Side-chain swaps in a minibinder against a carboxypeptidase regulatory-like domain

A site built mostly from loops poses an awkward chemical problem: a binder must cover nonpolar side chains without cutting off nearby charges and backbone groups from hydrogen-bonding partners. The site here belonged to a carboxypeptidase regulatory-like domain-containing protein from Terriglobia, and the binder had 81 residues. All structures and outcomes below were predicted by a model, and none was measured.

Target sequence: MKTKRAFFAATVAGLFLLPVGTSTAEVICGKSRPIKPVHSVCGKLIDPAGGPLAGTRVKVSKDGTDLATIQTGSDGVFIFGELKPGSYELTASFDGLKPFRSSIVVTNPAKKCKRGLTIVLALTYPDNCGSYVMKQ

Starting binder: VRPFDPSSAIPLVLVQPDGSRRYFVLSRRSERLYELDISEAVGERLAKAYGAVPITAEEVAAAEASGGRAPLATFEARRRA

Backbone model:
């Protein structure tokens, strides 16, 4: 029963012609996977062409409470300070691109940014896949 | 792997008479034309990185008249030229 991630993308017309069940056809969606636990919440935001997204609003929250909101710098980088172990929500938004939202688990917290996330904010059109984290 | 997969959609650009640009994609899945509400910086990077194909105002209007559909073969051929 492998019907597909492509149907997850909101299909306005209700008609899919692409056989998007393959890993190549789902590069944007098929490479979207759960975020592995991190030691620190940090990384960079890029657009679909690989350019840094300066000024992206990035927020970390826990149990519905906002803990911090920052904006990415000219290099698209975000770094939150050390967080206690636990589950958080990470969101990122940039005008004109699909917002990113995902849970993120912090284990063995570190103060330094190690193995930061690369987050792609996807183009906003109905049958496109959502924003995602590139393979860690 | 590129963040944008050109196998899923063709990026298109309409250059208006005043020199401003409107950016679109033609989805291969739906064969539908979508206008992108993106900044000029993102649009220019997308167009440069993936070789955005020109589209005319008449072609945009024709797609609107056809329920948003546009002929893939036309833009595939234009992309290769």
């Amino acid at each position: 029963m492998k019907t597909k991630r492509a149907f997850f993308a909101a299909t306005v017309a209700g008609l899919f012609l692409l056989p998007v069940g393959t890993s190549t056809a789902e590069v944007i969606c098929g490479k979207s996977r759960p975020i592995k636990p991190v030691h620190s919440v940090c990384g960079k935001l890029i657009d679909p062409a690989g350019g840094p997204l300066a000024g992206t609003r990035v927020k970390v929250s826990k149990d519905g409470t906002d803990l911090a909101t920052i904006q990415t710098g000219s290099d698209g980088v975000f770094i939150f300070g050390e967080l206690k172990p636990g589950s958080y929500e990470l969101t990122a938004s940039f005008d004109g691109l699909k917002p990113f939202r995902s849970s993120i688990v912090v284990t063995n917290p570190a103060k330094k940014c190690k193995r930061g996330l690369t987050i792609v904010l996807a183009l906003t059109y109905p049958d496109n896949c959502g924003s995602y984290v590139m393979k860690q | 792997v590129r963040p944008f997969d050109p196998s899923s959609a063709i990026p298109l650009v309409l250059v208006q008479p005043d020199g401003s640009r409107r950016y679109f994609v033609l989805s291969r899945r739906s064969e539908r034309l979508y206008e992108l509400d993106i900044s000029e910086a993102v649009g220019e990077r997308l167009a440069k990185a993936y070789g955005a194909v020109p589209i005319t105002a008449e072609e945009v209007a024709a797609a609107e008249a056809s329920g948003g559909r546009a002929p893939l073969a036309t833009f595939e051929a234009r992309r290769r030229a």

Each design was made from, and compared with, the best design so far. Swaps always refer to the binder, and target residues are labelled as such.

The first design combined S27K, E31D and D37H. Binder S27, on the second strand, had hydrogen-bonded to target D127, while E31 had no steady partner and D37 grazed target G96. Predicted affinity was about unchanged, and the starting binder stayed. In a shifted pose, the lysine formed a salt bridge with target D127, hydrogen-bonded to the backbone of target P126 and lay against target Y125. An exposed salt bridge may have been worth little more than the bond it replaced.

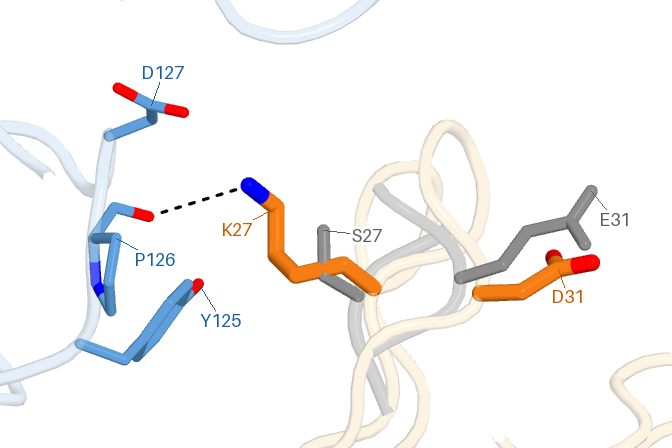
S27K and E31D near target Y125, P126 and D127, with old side chains gray, new ones orange and target residues blue. Dashes in these pictures mark polar contacts in a single prediction; the text counts only contacts that most of the models share.

Y34L and R45N came next. Binder Y34, on the third strand, had rested against target Y125 and P126, and R45, on the first helix, had formed a salt bridge with target D47 and touched target G51. The design was predicted to bind far worse, and the model could not place it reliably. Losing an aromatic face and a charge pair together could explain this.

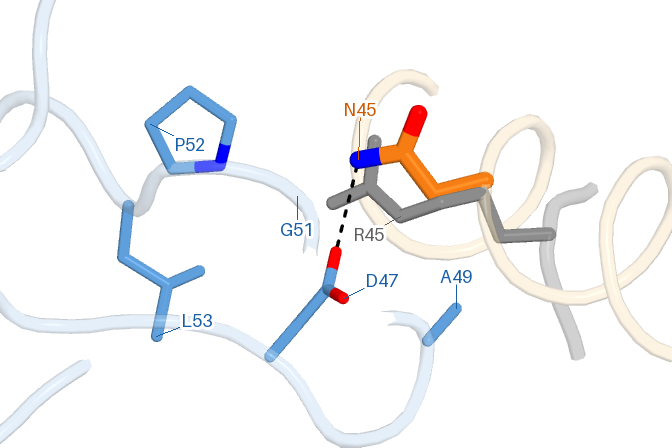
R45N with target D47, A49, G51, P52 and L53.

R29W and I38H changed two loop residues. Binder R29 had donated a hydrogen bond to the backbone of target D127, and I38 had brushed target G96 and L97. Predicted affinity fell steeply. No dependable pose emerged, which left it unclear whether the bulky tryptophan or the more polar histidine was responsible.

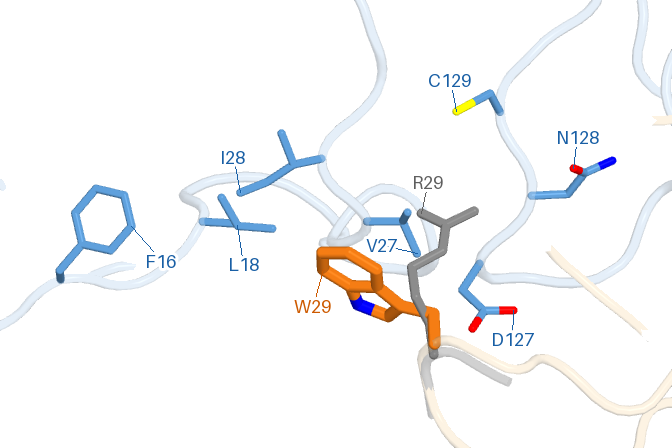
R29W with target residues including V27, I28, D127 and N128.

Another design paired A9L, at a first-strand residue that just reached target Y125, with R28Y, at a loop residue lacking a steady partner. It was inferior by the score. The pose moved and the leucine settled against target Y125, while the tyrosine found no lasting contact. These contacts did not explain the loss.

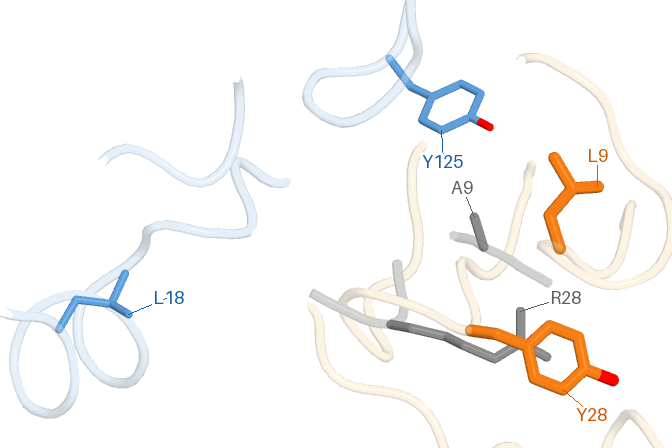
A9L and R28Y with target L18 and Y125.

E31D returned alongside R45Q, altering a residue with no steady contact and the arginine paired with target D47. This design was predicted to bind much worse. The glutamine only skimmed target D47 and A49, and the aspartate stayed unengaged. Since E31D had been part of an earlier neutral design, the lost salt bridge was the likelier cause: glutamine can hydrogen-bond but cannot balance a carboxylate's charge.

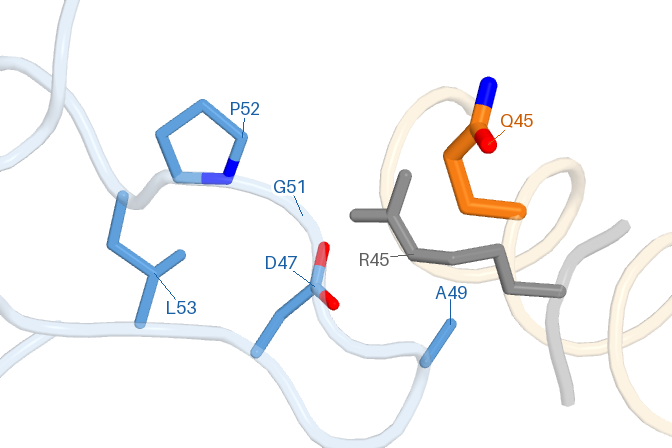
R45Q with target D47, A49, G51, P52 and L53.

R45Q was then combined with F4M and Y50R. Besides the arginine's salt bridge, this involved binder F4, which had lain against target P48 and L123, and Y50, which had touched target A49. Both aromatic residues had also hydrogen-bonded to the backbone of target P48. The result was far inferior by the score and had no trustworthy pose. R45Q may have sufficed, so little could be learned about the other swaps.

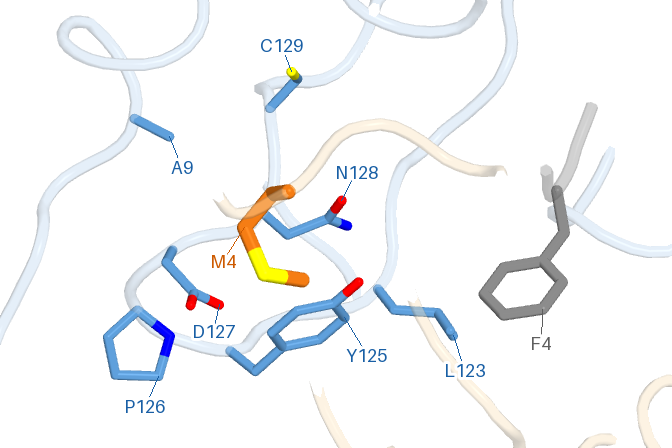
F4M with target residues including L123, Y125, P126 and D127.

F4Y, A49V and Y50F changed the same two aromatic residues around target P48, plus a helix alanine that lightly met the target's own A49. Predicted affinity rose, and this became the best design so far, with all three swaps carried forward. In the shifted pose, binder Y4 lay against target P48 and L123, V49 against target A49, and F50 against target P48 and A49. Both hydrogen bonds to target P48 were gone. Closer nonpolar covering of this loop probably outweighed them, though no single swap could be credited.

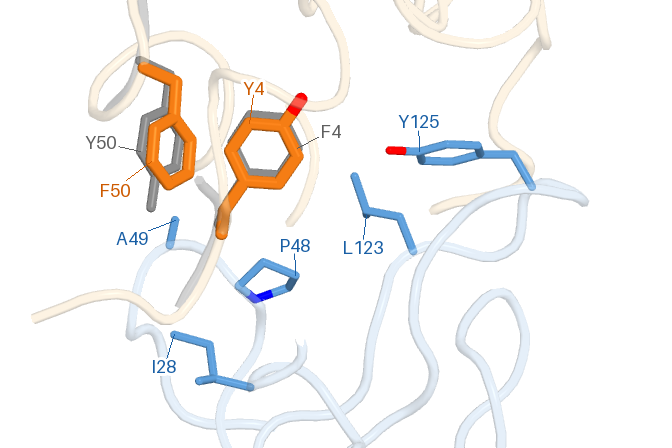
F4Y and Y50F with target I28, P48, A49, L123 and Y125.

R29L, Y34F and L36F followed. Binder R29 now only grazed target D127, Y34 lay on target Y125 and P126, and L36 touched target L123. The design was predicted to bind far worse. Yet the leucine reached target A25 and V27, both phenylalanines kept their predecessors' partners, and binder I38 and V42 gained contacts with target L97 and F94, respectively. The contacts offered no clear reason for the drop.

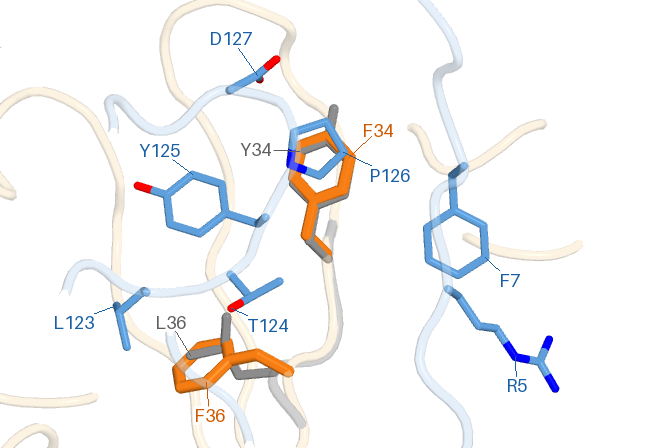
Y34F and L36F with target residues including L123, Y125, P126 and D127.

V25T added a hydroxyl to a second-strand residue resting on target Y125, and R29N shortened the arginine near target D127. Predicted affinity fell. The threonine still met target Y125, and the asparagine lay against target V27. Polar groups may have suited these largely nonpolar partners poorly, or the positive charge near target D127 may have been missed.

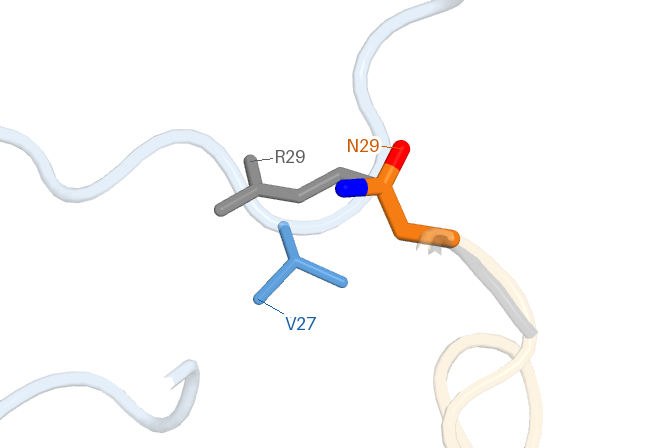
R29N beside target V27.

R45L and L46F altered helix neighbours, the arginine that paired with target D47 and a leucine tucked against target P48 and L123. By the score, the design was greatly inferior. Its placement was uncertain, but leucine could offer the aspartate no charge partner, and phenylalanine may have crowded the adjacent space.

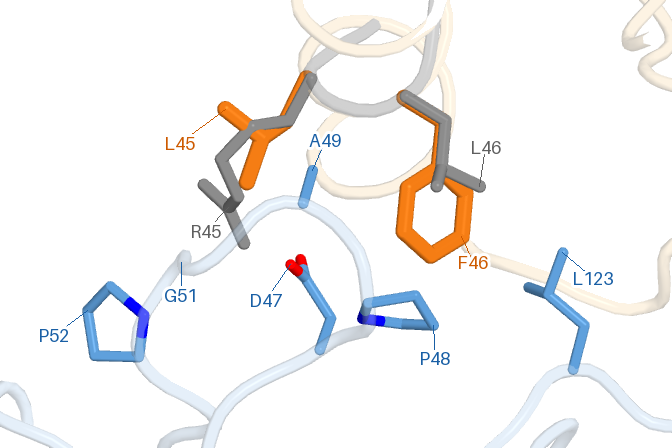
R45L and L46F with target D47, P48, A49, G51, P52 and L123.

R45L and L46I changed those same contacts, joined by V49P at the valine covering target A49. Predicted affinity dropped sharply, again without a reliable pose. Beyond the missing charge, proline lacks the backbone NH that a helix uses for hydrogen bonding and may have distorted this one.

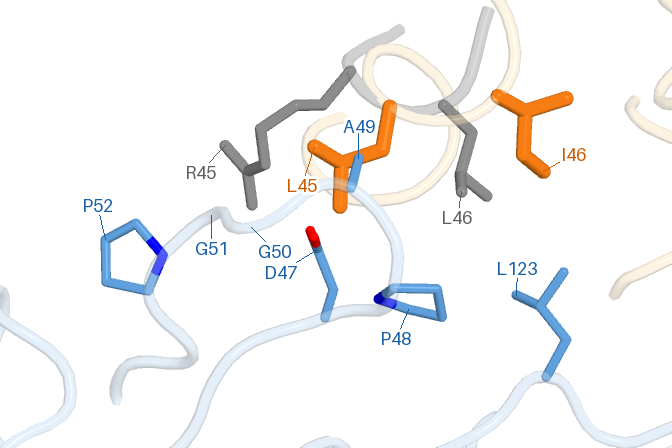
R45L and L46I with target residues including D47, P48, A49 and L123.

P3R was paired with Y34A. Binder P3 had touched target P48 and V120 and hydrogen-bonded through its backbone to target Y132, while Y34 had covered target Y125 and P126. The design was predicted to bind worse. The arginine retained only a contact with target Y132, and the alanine hardly reached the tyrosine's former partners. Thinner packing at both places was a plausible cause.

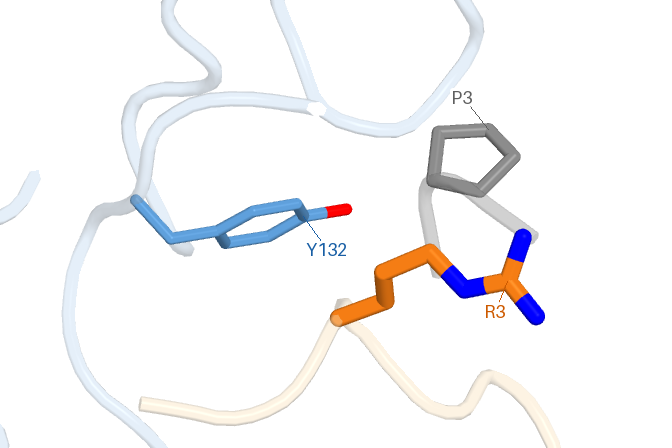
P3R beside target Y132.

S27L and R45M put nonpolar side chains where the binder had hydrogen-bonded to target D127 and formed a salt bridge with target D47. The design proved far inferior by the score, and the model settled on no convincing pose. Methionine has much of arginine's reach without its charge, which suggested that length alone was not enough.

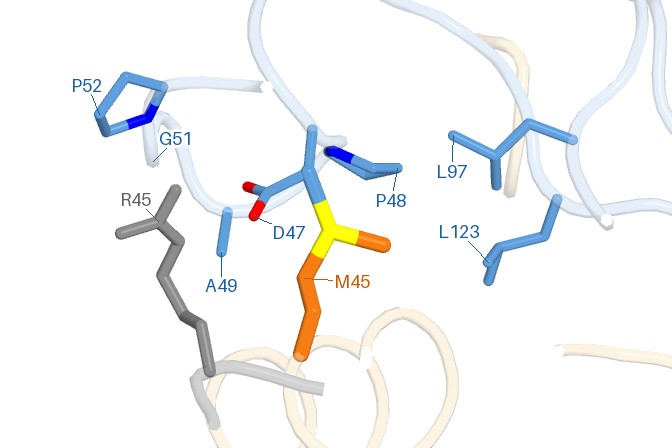
R45M with target residues including D47, P48, A49 and G51.

D37F and S39P changed the loop before the first helix. Binder D37 had skirted target D95 and G96, and S39 had no steady partner. This design was predicted to bind better and became the best design so far, keeping both swaps. The phenylalanine lay against target R5, the proline and binder V42 met target F94, and binder I38 closed onto target G96. Added packing, a stiffer loop and removal of a negative charge near target D95 could each have helped.

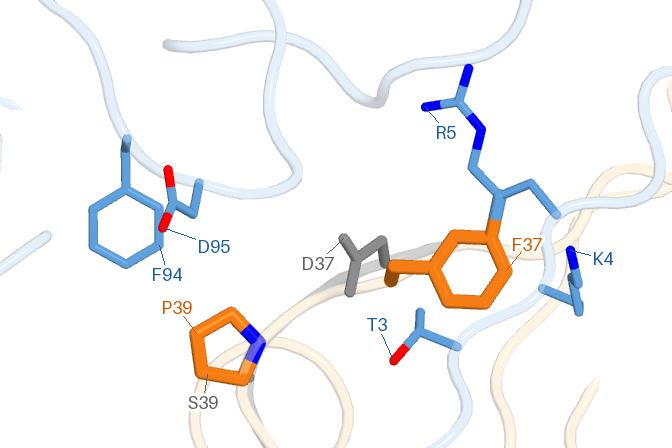
D37F and S39P with target T3, K4, R5, F94 and D95.

V25F, R32K and Y34I were made together. Binder V25 and Y34 had both touched target Y125, with Y34 also on target P126, and R32 had no steady contact. Predicted affinity fell a long way. The phenylalanine reached target L123 as well as Y125 and the isoleucine kept both partners, but the pose shifted and binder S30 lost its hydrogen bond to target D127. Redistributing bulk around target Y125 may have pushed the binder out of alignment.

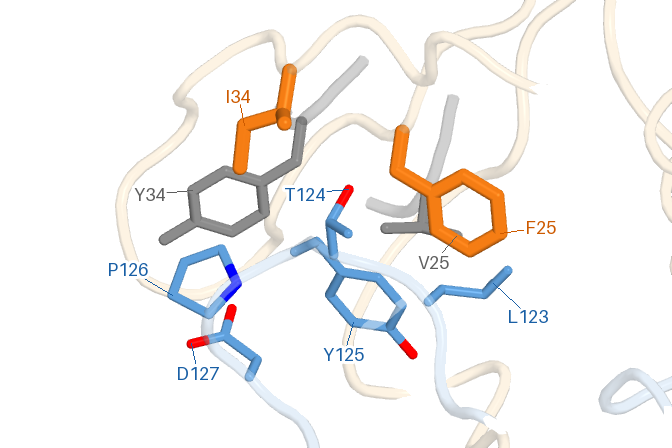
Y34I and V25F with target L123, T124, Y125, P126 and D127.

P3F, F37R and L72A formed another design. Binder P3 had by then touched target M134 and hydrogen-bonded to target Y132, F37 had lain on target R5, and L72, on the third helix, had no steady contact. It was inferior by the score. The new phenylalanine spread over target I46, P48, G50, V120 and M134, but the bond to target Y132 disappeared and binder Y4 left target P48. The arginine only brushed target D95 and G96. The ring's new contacts seemingly did not repay these losses.

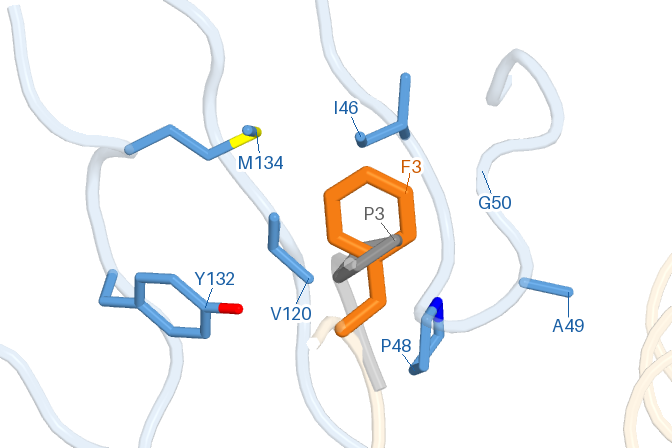
P3F with target residues including I46, P48, V120, Y132 and M134.

The overall best design carried F4Y, D37F, S39P, A49V and Y50F. It was predicted to bind far better than the starting binder, and its interface was modelled with confidence.

Final binder: VRPYDPSSAIPLVLVQPDGSRRYFVLSRRSERLYELFIPEAVGERLAKVFGAVPITAEEVAAAEASGGRAPLATFEARRRA

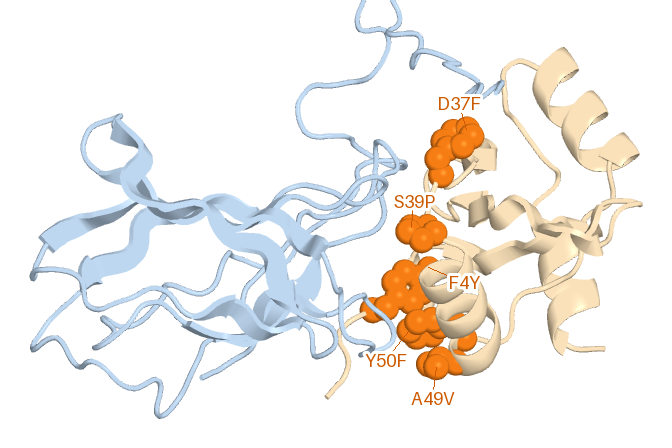
The final complex, with the target pale blue, the binder pale orange and side chains that differ from the start as orange spheres.

The predictions favored, most consistently, an arginine at binder position 45 to pair with target D47. Every design replacing it was predicted to bind far worse, although none changed it alone. Around that pair, they favored nonpolar cover for target P48, A49 and L123 from binder Y4, L36, L46, V49 and F50, with proline kept at position 3. Binder F37 and P39 together extended the interface to target R5 and F94.

On the other flank, the predictions favored binder V25 and Y34 against target Y125, and hydrogen-bond donors such as S27 and S30 facing target D127. Designs replacing binder Y34 or R29 always lost predicted affinity, though always with other swaps present. The changes to avoid were chiefly those that left target D47 without a charge partner or added bulk at the expense of existing hydrogen bonds.